Student: An arginine on one of the target's strands sits between acidic side chains of this nanobody. The target is a DUF5666 domain-containing protein from Hyphomicrobiales.

Target sequence: MRAPVFFQRFVFGAALVAATSALAASPPTRIRGTVETLTGDLLTVKQADGTETTIHLPPHLSVTALANSKLSDIKAGDYVGSAAVAGADGKLHAQEVHIFSETMRGVGEGHHPMAGPSQTMTNATVATVKADPSGSTLRLTYPGGEQAIEVGPDTRIVAIIPGDMALVKPGALVAVMVNPQGDGALTARAIQAEKDGVPPL

Starting nanobody: EVQLVESGGGLVQPGGSLTLSCAASGSTIENDDVAWYRQAPGKKRELVAGIFGDGNLKYADSVKGRFTISRDNAKNSVYLQMNSLRAEDTAVYYCAVIDREFMVILHWGQGTLVTVSS

Tutor: That is target Arg189, which forms salt bridges with binder Asp32 in CDR1 and Asp99 in CDR3. Numbering is sequential along each chain, with no antibody scheme. All structures and changes in binding here come from computation, not measurement.

Student: Does replacing binder phenylalanine 102 with threonine leave the target bound more firmly?

Tutor: No, far less firmly, by prediction. The CDR3 ring rests against target Arg30 and Met177, and with threonine no reliable pose emerges. A small polar side chain probably cannot cover that surface.

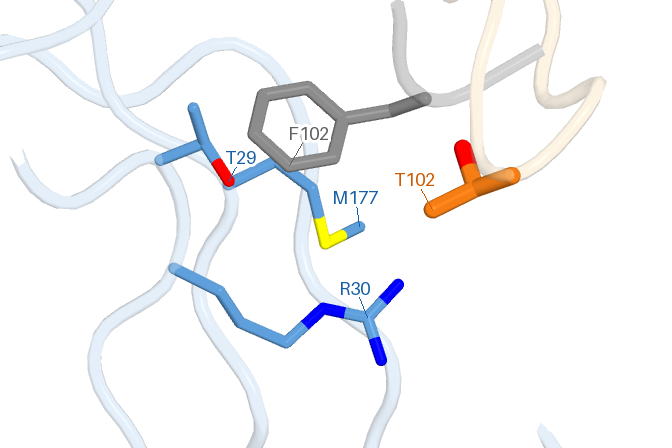
Phenylalanine 102 to threonine near target Arg30 and Met177, with the old side chain gray, the new orange and target residues blue. Here and below, any dashes link polar atoms that lie close in one sampled model; only those that persist from model to model count as bonds in the text.

Student: Does methionine 103 to arginine, in CDR3, do anything to binding?

Tutor: Yes, it weakens predicted binding. Methionine lies against target Val107, Gly108 and Asn123. Arginine instead hydrogen-bonds to the Gly108 backbone and the pose shifts, apparently a poor trade for the packing.

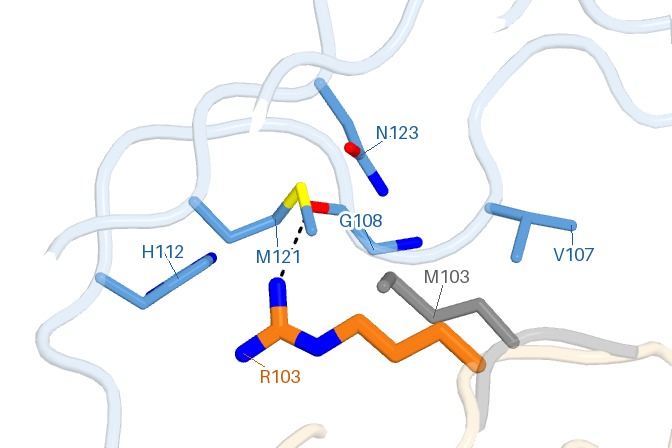
Methionine 103 to arginine near target Val107, Gly108 and Asn123.

Student: Does arginine 100 to methionine, also in CDR3, improve recognition?

Tutor: Yes, predicted recognition improves greatly, making this the best design so far. Arginine has no steady contact, whereas methionine meets target Val107, a plausible hydrophobic match. The pose shifts: binder Glu101 reaches target Met177, and binder Phe102 gains Ala175 and Ala190, while binder Phe52 and Met103 give up some contacts.

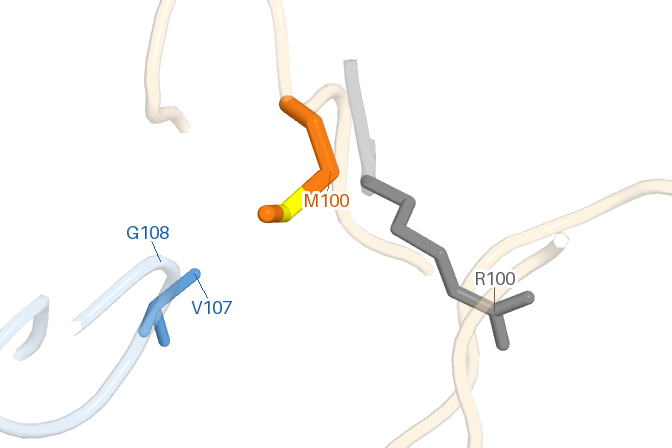
Arginine 100 to methionine near target Val107 and Gly108.

Student: With Met100 carried forward, should I expect phenylalanine 102 to threonine to leave binding intact?

Tutor: Expect a large change for the worse. The ring now touches target Arg30, Ala175 through Met177, and Ala190 through Gln192. Threonine again yields no dependable pose, probably being too small for this largely nonpolar patch.

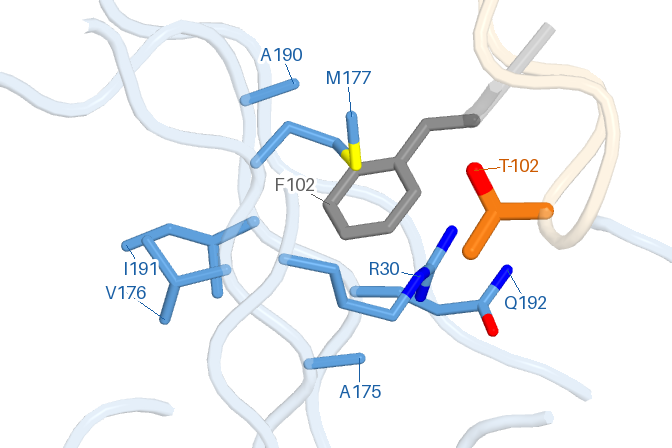
Phenylalanine 102 to threonine near target Ala175, Met177, Ala190 and Gln192.

Student: Do isoleucine 98 to phenylalanine and valine 104 to alanine, together in CDR3, give better affinity?

Tutor: No, much poorer predicted affinity. Binder position 98 still touches target Val107, but 104 loses target Thr64 and only grazes target Met104. The pose shifts, breaking binder Asp99's salt bridge. Neither replacement can be blamed alone.

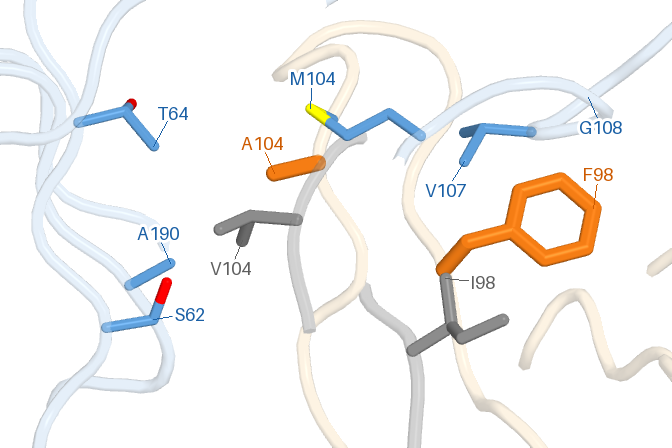
Isoleucine 98 to phenylalanine and valine 104 to alanine near target Thr64, Met104 and Val107.

Student: I'm curious whether binder aspartate 99 to tryptophan holds the target more firmly.

Tutor: No, far less firmly in the model. Aspartate pairs with target Arg189, and tryptophan leaves no trustworthy pose. Lost charge, added bulk or both could be responsible.

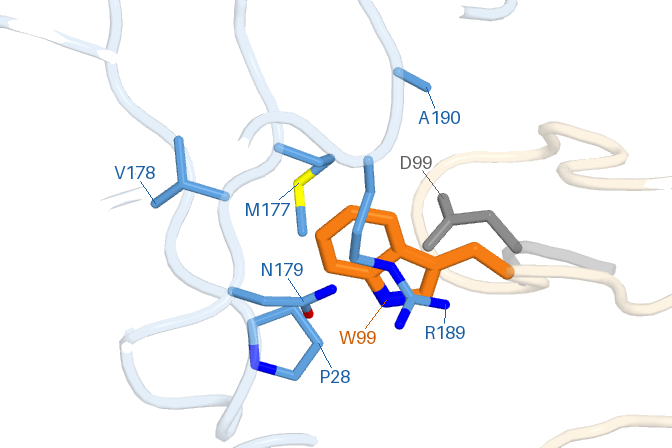
Aspartate 99 to tryptophan, laid onto the earlier pose, near target Met177 and Arg189.

Student: Do isoleucine 105 to phenylalanine and leucine 106 to aspartate affect binding at all?

Tutor: Yes, they sharply weaken predicted binding. In CDR3, Ile105 sits against the target's helical Thr103 and Met104, and binder Leu106 against Arg189. The variant cannot be placed reliably, so the contacts don't reveal which replacement hurts.

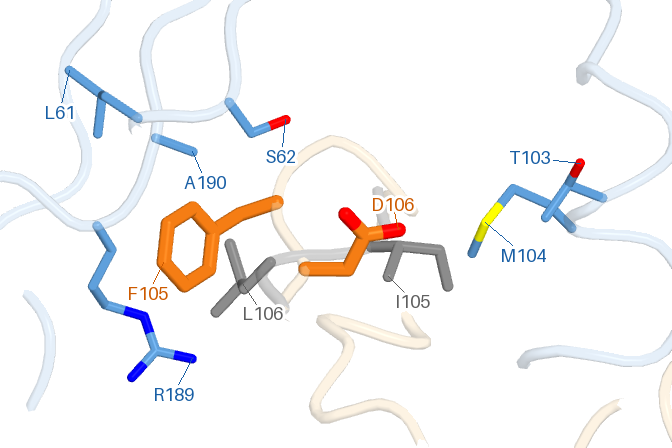
Isoleucine 105 to phenylalanine and leucine 106 to aspartate, laid onto the earlier pose, near target Thr103, Met104 and Arg189.

Student: Does binder phenylalanine 102 to arginine confer improved recognition?

Tutor: No, computed recognition worsens greatly, with no convincing pose. Arginine would bring positive charge to the ring's nonpolar patch beside target Arg30, probably an unwelcome setting.

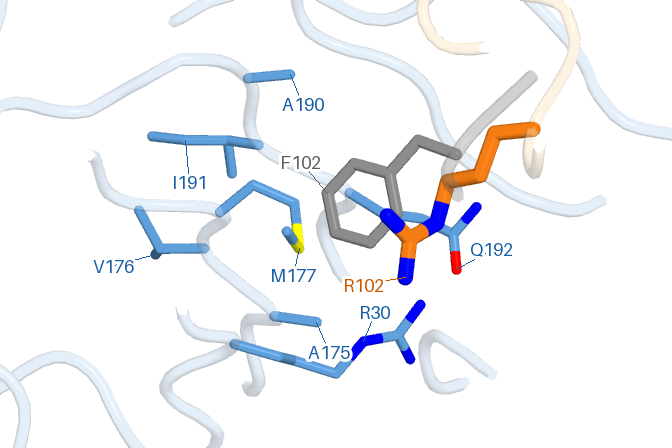
Phenylalanine 102 to arginine, laid onto the earlier pose, near target Arg30, Met177 and Ala190.

Student: Should aspartate 99 to glutamate with valine 104 to glutamate preserve binding, or change it?

Tutor: Change it, much for the worse, by prediction. The original binder residues meet target Arg189 and Thr64 respectively, and the variant has no reliable pose. One replacement keeps its charge and the other puts charge at a packing position, but this round cannot separate them.

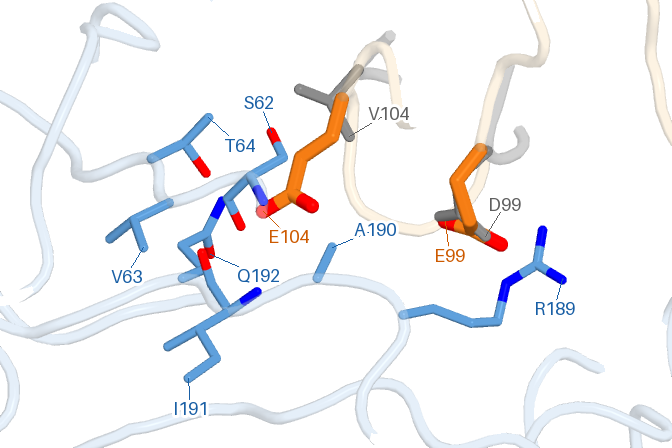
Aspartate 99 to glutamate and valine 104 to glutamate, laid onto the earlier pose, near target Thr64 and Arg189.

Student: Does binder methionine 103 to leucine give better affinity than the best design so far?

Tutor: No, far poorer modelled affinity. Methionine nestles against target Phe100, Met104 and Val107. Leucine keeps Phe100 but trades the others for His98 and Ile160, and binder Glu101 loses target Met177. Both side chains are hydrophobic, so methionine's flexible, unbranched shape probably matters.

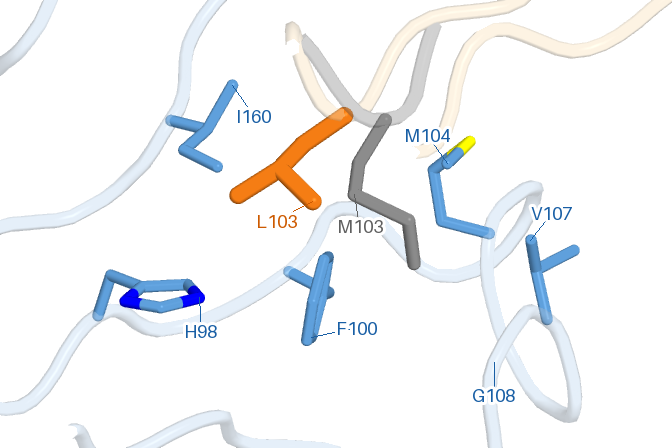
Methionine 103 to leucine near target His98, Phe100, Met104, Val107 and Ile160.

Student: Do glycine 53 to serine, in CDR2, and isoleucine 105 to valine leave the target more firmly bound?

Tutor: Yes, more firmly by prediction, and both carry forward. Binder position 53 has no steady contact either way. Valine only brushes target Ser62, Thr103 and Met104, where isoleucine rests against Thr103 and Met104. These contacts don't explain the gain, and neither replacement earns sole credit.

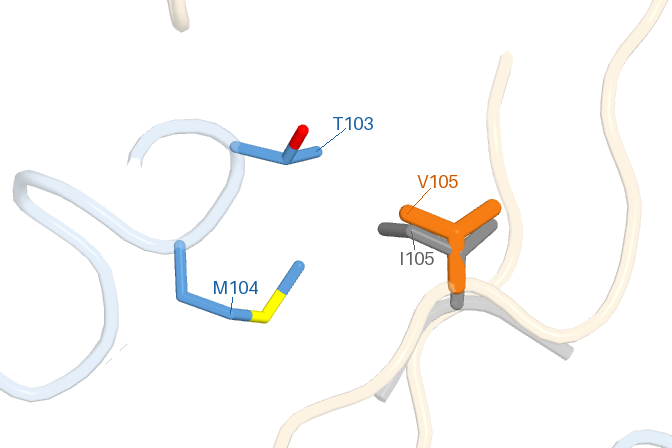
Isoleucine 105 to valine near target Thr103 and Met104.

Student: Do phenylalanine 102 to tyrosine and leucine 106 to valine do anything to binding?

Tutor: Yes, predicted binding weakens greatly, and no credible pose remains. Tyrosine's hydroxyl may suit the patch around target Ala175 and Ala190 poorly, or valine may fall short of target Arg189.

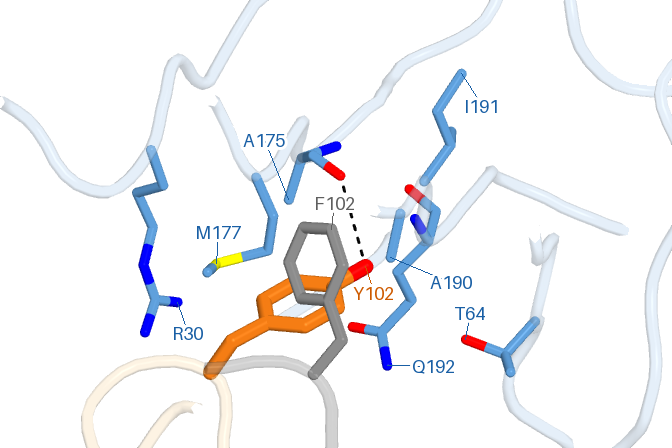
Phenylalanine 102 to tyrosine near target Ala175, Met177 and Ala190.

Student: Does recognition improve with binder aspartate 32 to tryptophan and phenylalanine 102 to leucine?

Tutor: No, modelled recognition worsens. Tryptophan forfeits the salt bridge to target Arg189 and merely skims Asn179. Leucine retains target Met177, Ala190 and Gln192 but loses Ala175 and Ile191. Binder Glu1 also leaves target Pro59. Either replacement could account for the decline.

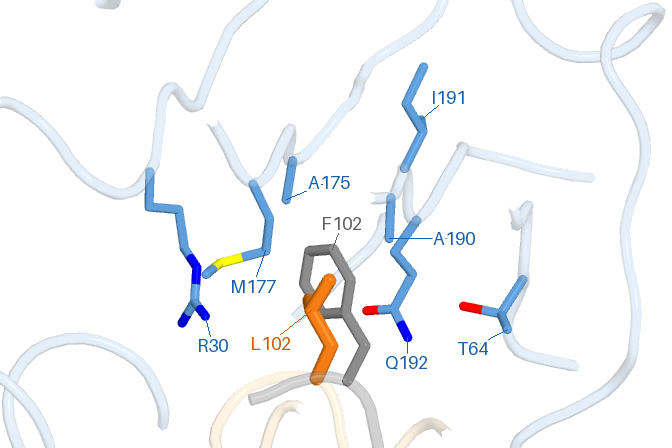
Phenylalanine 102 to leucine near target Met177, Ala190 and Gln192.

Student: Should I expect binder aspartate 99 to glutamate, alone, to change binding?

Tutor: Yes, expect a change for the better, and it is kept. Glutamate preserves the salt bridge to target Arg189 and also touches Met177, presumably through its extra reach. Binder Asp54 gains target Pro4, and binder Glu101 gains target Arg30. This suggests that Glu104 drives the earlier paired loss, although the surrounding design differs.

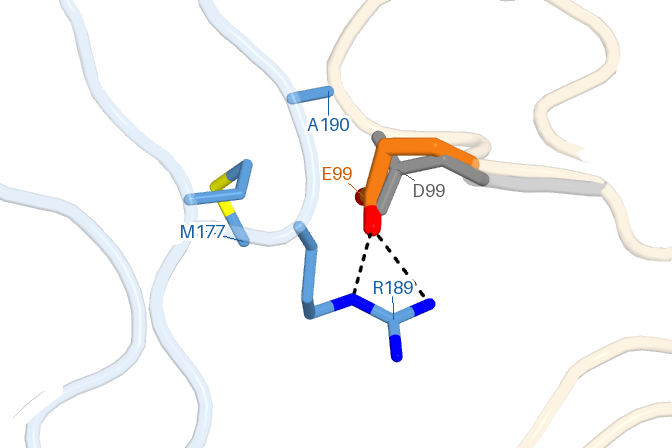
Aspartate 99 to glutamate near target Met177 and Arg189.

Student: Does binder leucine 106 to lysine give better affinity?

Tutor: No, much poorer predicted affinity. Leucine lies along target Arg189, while lysine leaves no dependable pose, perhaps because it sacrifices packing and brings like charges together.

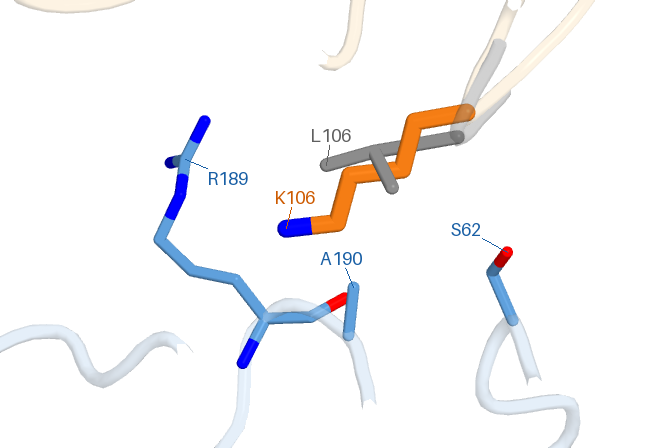
Leucine 106 to lysine, laid onto the earlier pose, near target Ser62 and Arg189.

Student: Which design comes out best overall?

Tutor: The one combining glycine 53 to serine, aspartate 99 to glutamate, arginine 100 to methionine and isoleucine 105 to valine. It is predicted to bind far better than the start, with a confidently modelled interface.

Its sequence: EVQLVESGGGLVQPGGSLTLSCAASGSTIENDDVAWYRQAPGKKRELVAGIFSDGNLKYADSVKGRFTISRDNAKNSVYLQMNSLRAEDTAVYYCAVIEMEFMVVLHWGQGTLVTVSS

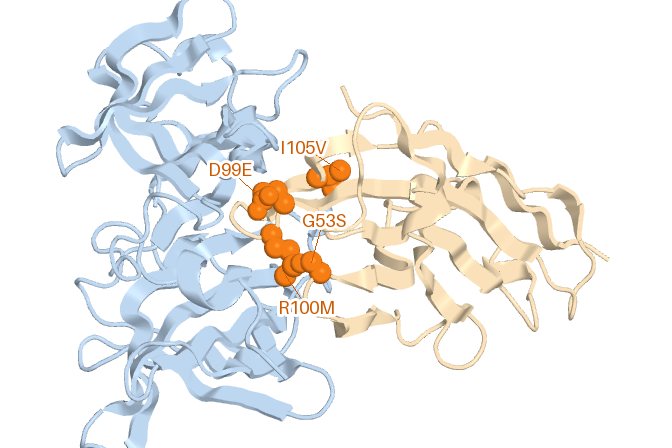
The whole final complex, with the target pale blue, the binder pale orange and side chains that differ from the start as orange spheres.

Student: So what does this target want from a binder?

Tutor: The predictions favor a largely hydrophobic CDR3 supported by salt bridges. Binder Phe102 covers the target strands around Met177 and Ala190, binder Met100 meets target Phe6 and Val107, and binder Met103 fits against target Phe100, Met104 and Val107. Around target Arg189, they favor binder Asp32, Leu106 and an acid at 99, preferably glutamate. Binder Val104 rests on target Thr64, while binder Tyr37 and Lys58, both untested, make polar contacts with target Thr103 and Glu109 respectively.

In the binder, they disfavor threonine or arginine at 102, leucine or arginine at 103, arginine at 100, tryptophan at 99 and lysine at 106. Shrinking or charging position 104 also looks risky, though that evidence comes only from paired replacements.